The target is a TPR-like protein from Bacillariaceae.

Target sequence: MVATCYKENWSIVFDSSIQRIEEQFQPSQLDNIILLNQPLIQRDEEEEYNNSVLKKILNDVQDAQTRYGLGHEKVAVSYSALGLIRLHMQRDPEAARRCHEYALTIFREKRLAKQIATTLNDIAFCYERLNLPDVALQHYGHSLRIFESERISEDNPQLISTRRAILRMQRR

Starting minibinder: MSRRRREARKRFRGFARFFANQLQHTHDEDKRDKLYASFNWYAELYIELMEELEEEEEEEEERER

Here is the predicted structure of the unmutated complex.
Amino acid sequence: MVATCYKENWSIVFDSSIQRIEEQFQPSQLDNIILLNQPLIQRDEEEEYNNSVLKKILNDVQDAQTRYGLGHEKVAVSYSALGLIRLHMQRDPEAARRCHEYALTIFREKRLAKQIATTLNDIAFCYERLNLPDVALQHYGHSLRIFESERISEDNPQLISTRRAILRMQRR
Amino acid sequence: MSRRRREARKRFRGFARFFANQLQHTHDEDKRDKLYASFNWYAELYIELMEELEEEEEEEEERER
């Protein structure tokens, strides 16, 4: 199977996810979703934009804790968002892992299977970036077992990413 | 439309633009795969949040009848 086929499939899956989200918005609200079709943020503006996003997420974490209490699933969602920012924007996998571990604790207490599996993937990727492939593989494996138990569609981007990550960890 | 739904939508749009920008500046296939998966996961959580907020608004409207 050639990489170009997978590249095209990823673009289709990504577009499909955006389309589902756009179907949830009213027409006047779609203007901001079209941002994905806007010109790239210039490199000299990127740092300011990223700092703005980070500030908003930190405020979201505080607001969720105040509004819902520390053990609420909406607080876990806020920490998951912060973890994604710490990993992908700040490139700090250890800080990201801590955010995801906190979210995982809450998702487990609430028995939210899809959220548990996805968070295990996020933690596994953090361990992969920390060069701990055996630990990463254990977490990816646990996530895969949950996805299979929940009968998640093979088209799900998290499941696809999990299977590829397992192969990647086994080859390295 | 409630203030909570508007703020949640603004948060999602910020994330969507961030991931789109990262994807266009990242060429490593494994990193792009993870970025794409992360965006789709957050989008699913956002859809669930919007559905919950809509249900809360419908319940409030019924109580105020």

Every structure and outcome here is a computer prediction, not a laboratory measurement.

## Candidate 1: R9A and R13L

R9A and R13L replace two arginines in the binder's first helix. Their contacts are unknown, because the starting design cannot be placed reliably on the target. Engineered into that design, the pair is predicted to loosen binding. The placement stays uncertain, so no contact explains why.

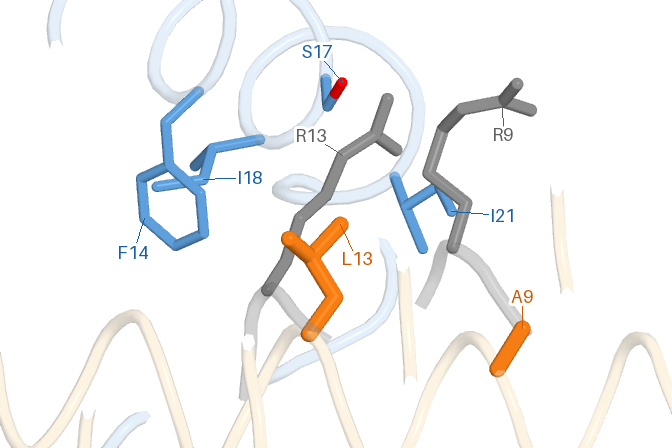
R9A and R13L near target F14, S17, I18 and I21, with the old binder overlaid on the new pose (old side chains gray, new ones orange, target residues blue). The close-ups each come from a single predicted structure, whose polar contacts are dashed; only those that persist from model to model count as bonds in the text.

## Candidate 2: D33Q

D33Q removes a negative charge from the second helix, at a position with no reliable contacts. The predicted change in binding is a decrease. This variant also lacks a convincing pose, and the starting design remains the incumbent, the best so far.

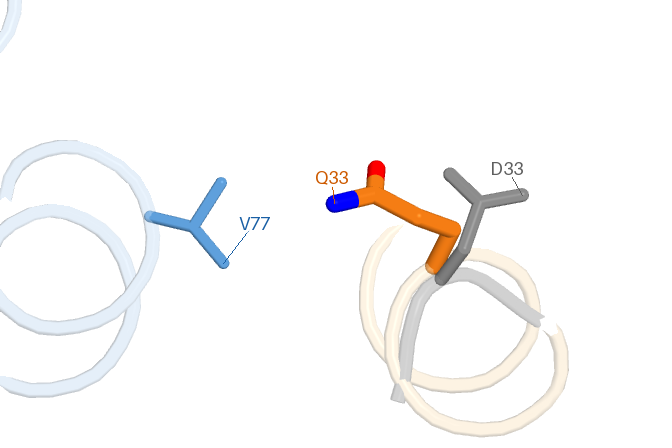
D33Q near target V77, with the old binder overlaid on the new pose.

## Candidate 3: D33K

D33K reverses the same charge. We'd expect this variant to bind more weakly than the incumbent. Both replacements fare worse than aspartate, which may point to a preference for an acid, but uncertain poses make that tentative.

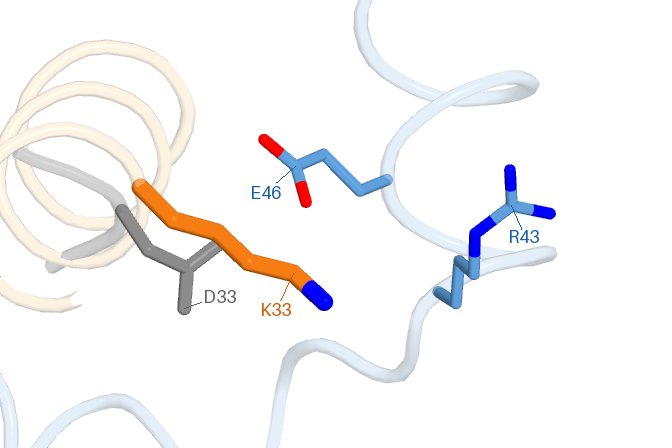
D33K near target R43 and E46, with the old binder overlaid on the new pose.

## Candidate 4: E44D

E44D shortens a second-helix acid whose partners are still unknown. Bearing this substitution, the binder is predicted to bind less strongly. Again there is no trustworthy pose to interpret.

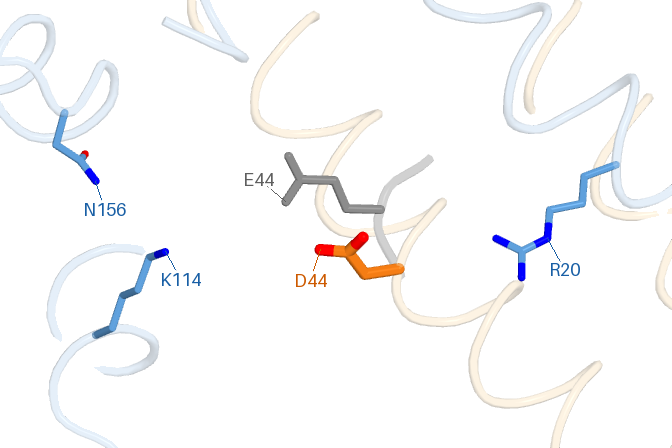
E44D with target R20, K114 and N156.

## Candidate 5: G14V

G14V gives a side chain to a first-helix glycine with no established contacts. It is predicted to tighten binding.

A credible pose now appears. V14 rests against target V53 and K56, and its backbone hydrogen-bonds to target Y49. Valine probably supplies nonpolar surface that glycine lacks, and may make the helix less floppy. G14V is carried forward.

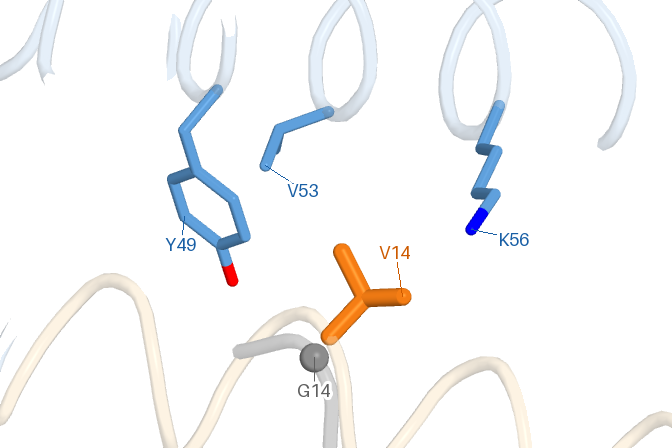
G14V with target Y49, V53 and K56.

## Candidate 6: E29D and E44D

E29D and E44D shorten two second-helix acids. E29 grazes target R164, while E44 forms a salt bridge with target K114. Predicted binding goes down.

D29 has no lasting partner, and D44 pairs with target R20 instead. Binder K31 gains contact with target H88, but binder D33 no longer lies against target R164. Glutamate's extra reach may matter, though both substitutions could contribute. The incumbent stays.

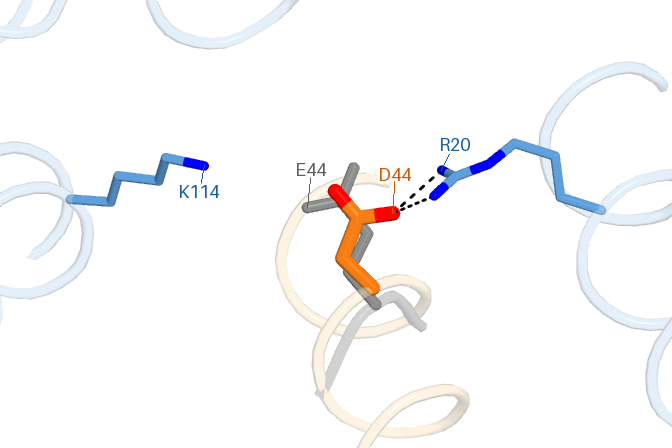
E44D with target R20 and K114.

## Candidate 7: L23A and E62A

L23A trims the first helix and E62A the second. Neither original residue touches the target consistently. We'd expect stronger binding than the incumbent's.

The pose shifts, bringing A23 against target W10 and F14, while A62 stays out of contact. Binder F19 also meets target F14, N21 hydrogen-bonds to the backbone of target I41, and D28 forms a salt bridge with target R129. A smaller residue at 23 may allow closer seating, but neither substitution is tested alone. Both are kept.

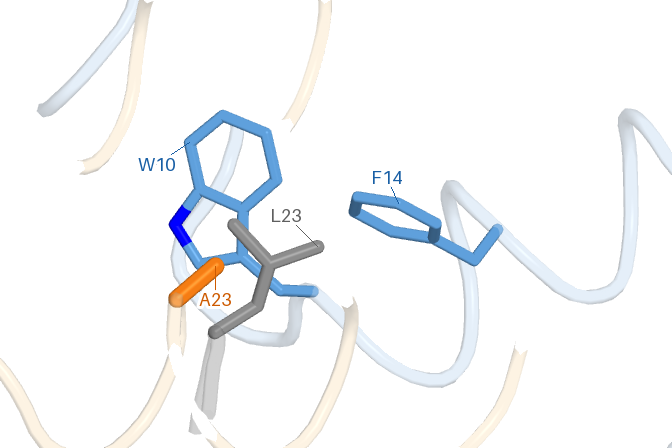
L23A with target W10 and F14.

## Candidate 8: A20Y and K34V

A20Y enlarges a first-helix residue that touches target F14. K34V replaces a second-helix lysine that lies against target F125 and forms a salt bridge with target D122. With both, the binder is expected to bind less strongly.

Y20 reaches target L36 and L40, and V34 keeps only F125. Binder F19 and Y36 both lose target F14. Valine cannot pair with an acid and tyrosine may be too bulky, so either could be responsible. Neither is kept.

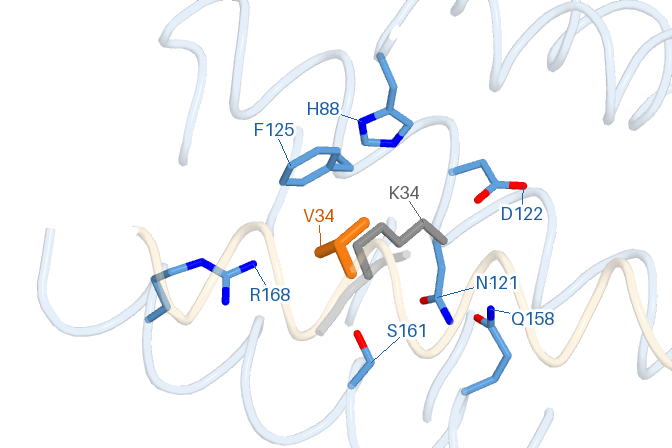
K34V with surrounding target residues, including H88, D122 and F125.

## Candidate 9: R13Y, R17M and Y42M

R13Y and R17M alter the first helix, and Y42M the second. R13 forms a salt bridge with target E22 and touches target L35. R17 hydrogen-bonds to target Q38 and the P39 backbone, and lies against target I41 and Y49. Y42 rests on target A81. Together, the substitutions are predicted to loosen binding sharply.

The binder adopts a different pose, with Y13 by target Y49 and M89, M17 by target L36 and V53, and M42 by target F14 and I18. The arginines' polar contacts may have helped fix its orientation, though the three effects cannot be separated. The incumbent stands.

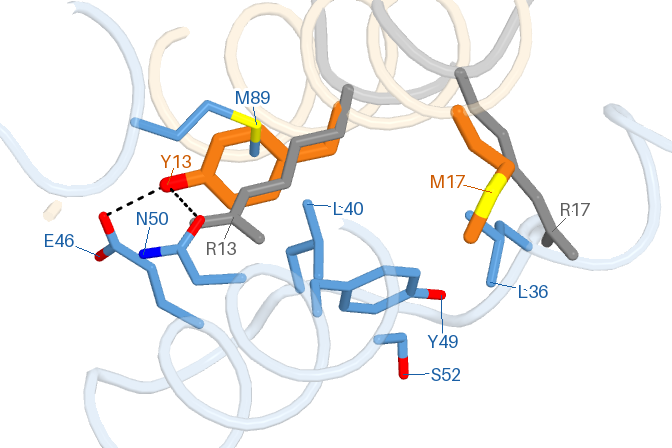
R13Y and R17M near target L36, L40, Y49 and M89, with the old binder overlaid on the new pose.

## Candidate 10: N21H, K31E and K34H

N21H changes the first-helix contact with target I41. In the second helix, K31E replaces a lysine touching target H88, and K34H replaces the one on target D122 and F125. The computed effect is an increase in binding.

H21 nestles against target I41, E46 and Y49. E31 hydrogen-bonds to target H88 and forms a salt bridge with target R91, which suits an acid better than a lysine. H34 hydrogen-bonds to target H88 and D122 while still touching F125. Unlike valine, histidine offers both a flat surface and polar atoms, which plausibly suits this mixed patch. Binder F18 also gains target L84. All three substitutions go forward and share the credit.

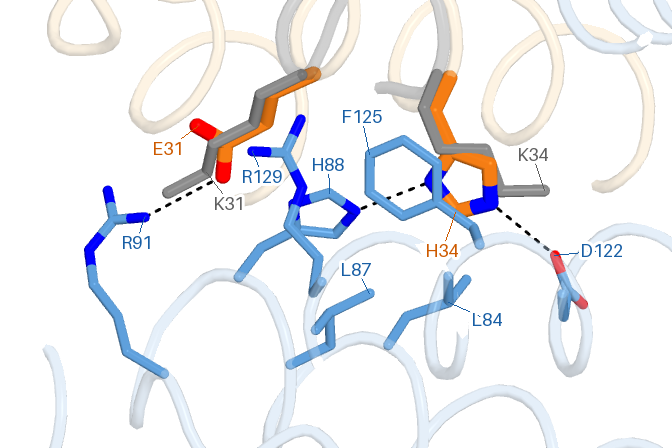
K31E and K34H with target H88, R91, D122 and F125.

## Candidate 11: A8L

A8L enlarges a first-helix residue with no regular target contact. We'd expect weaker binding than the incumbent's.

L8 finds no partner either. Binder R9 gains target F25, while binder W41 loses target K114. Any effect seems indirect, and the contacts don't clearly explain it. Alanine stays.

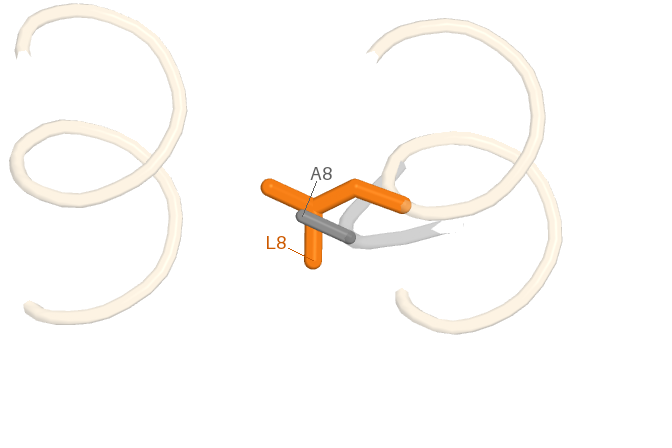
A8L, with no target residue close enough to draw.

## Candidate 12: Y36M and M50L

Y36M and M50L both fall in the second helix. Y36 lies against target W10, V13, F14 and P157, and M50 against target F25. Carrying both, the binder is predicted to bind much less strongly.

The pose moves. M36 meets target F25 and L30, and L50 loses steady contact. Despite some new contacts elsewhere, binder F18, H21 and A23 lose target L84, Y49 and F14, respectively. Methionine may be a poor stand-in for tyrosine's broad ring. The pair is dropped.

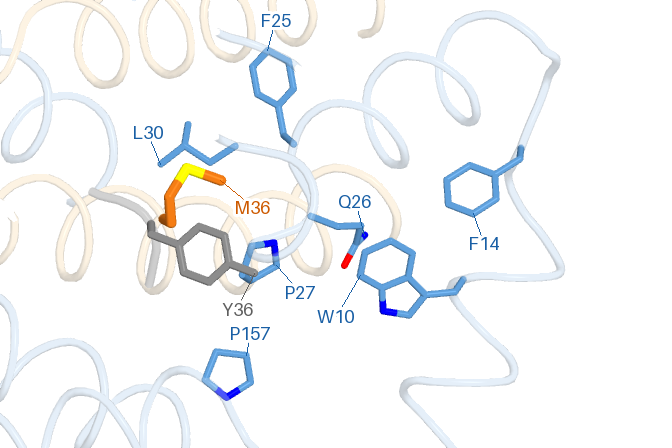
Y36M with nearby target residues, including W10, F14, F25, L30 and P157.

## Candidate 13: M50L

M50L now comes alone, replacing the methionine on target F25. It is predicted to loosen binding.

L50 only brushes target Q24, and binder F18, H21 and Q22 lose target L84, Y49 and H88, respectively. Branched leucine may lack methionine's reach. The drop is smaller than with Y36M included, suggesting that both substitutions cost something. M50 stays.

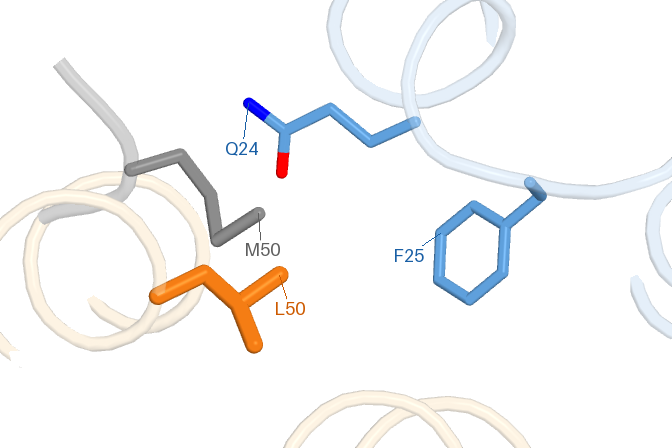
M50L with target Q24 and F25.

## Candidate 14: F15M

F15M replaces a first-helix ring that sits against target I57 and A81. Predicted binding goes up.

M15 keeps both partners, and its flexible chain may fit this nonpolar patch more comfortably. Binder E44 regains its salt bridge with target K114, although other contacts fade, including binder R11's bridge with target D60. F15M joins the incumbent.

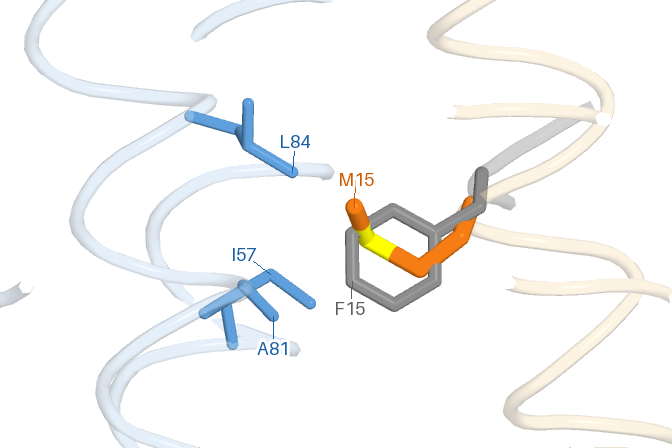
F15M with target I57, A81 and L84.

## Candidate 15: A8L, Q22M and Y36M

A8L and Q22M change the first helix, and Y36M the second. A8 has no steady partner, Q22 touches target H88, and Y36 now only skims target P157. We'd expect far weaker binding than the incumbent's.

L8 and M36 make no lasting contact, while M22 keeps H88. Binder M15 gains target I85, but the bridge from binder E44 to target K114 disappears. A8L and Y36M both appeared in earlier setbacks, though blame cannot be divided here. None is kept.

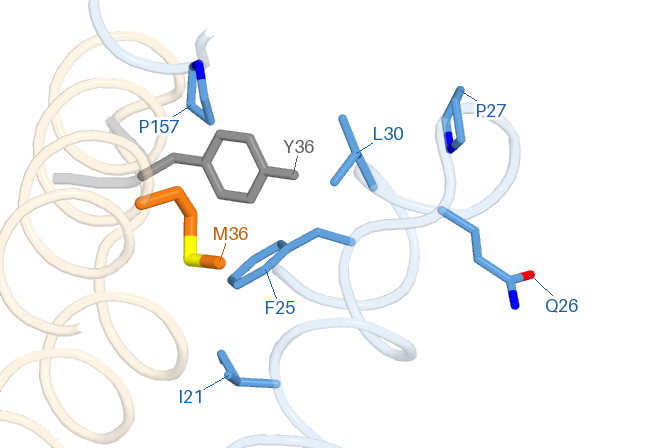
Y36M with target I21, F25, L30 and P157.

## Candidate 16: Q24K

Q24K adds a positive charge at a first-helix position with no consistent target contact. Bearing it, the binder is predicted to bind with essentially unchanged strength.

K24 touches target S11, while binder R11 comes close to the like-charged target R67. These effects may cancel, or both may be minor. The incumbent stays.

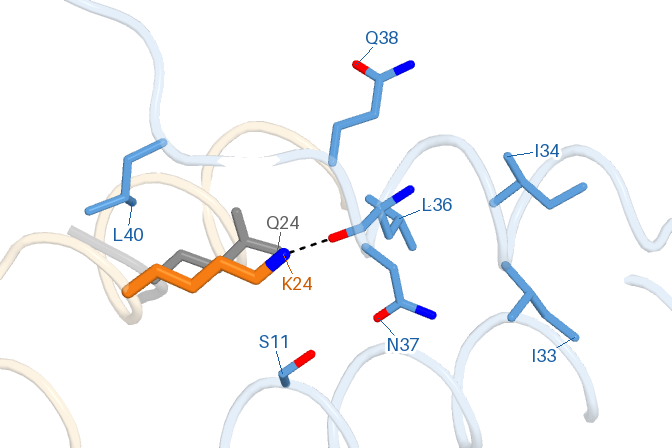
Q24K with nearby target residues, including S11, L36 and L40.

## What the predictions favor

The best design is candidate 14, which carries G14V, F15M, N21H, L23A, K31E, K34H and E62A. Its modelled interface is confident, and its predicted binding is far stronger than the starting design's.

Final sequence: MSRRRREARKRFRVMARFFAHQAQHTHDEDERDHLYASFNWYAELYIELMEELEEEEEEEEARER

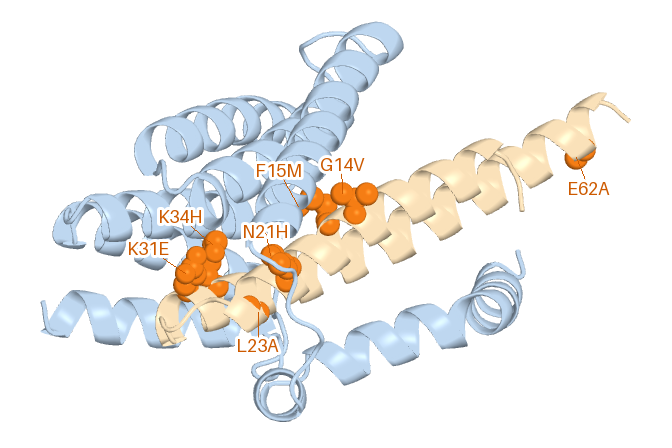
The final complex, with the target pale blue, the binder pale orange and side chains that differ from the start as orange spheres.

The predictions favor nonpolar side chains along the binder's first helix: valine at 14 against target K56, methionine at 15 against target I57 and A81, and phenylalanines at 18 and 19 on target L84. Only the first two are supported by individual substitutions. In the second helix, W41 covers target K114, Q115, T118 and Q158, while Y42 meets target A81 and L84.

Mixed patches appear to suit histidine, with binder H21 by target I41, E46 and Y49, and binder H34 by target H88, D122 and F125. The target's basic residues call for acids: binder E7, D28, E31, D33 and E44 pair with target R67, R129, R91, R164 and K114, respectively.

The models disfavor replacing D33 or shortening E44, although the solo tests have uncertain poses. They also disfavor leucine at 8 or 50, and the combinations that remove Y36 or the arginines at 13 and 17. Those positions make no steady contact in the final model, so a residue off the interface is not necessarily free to change.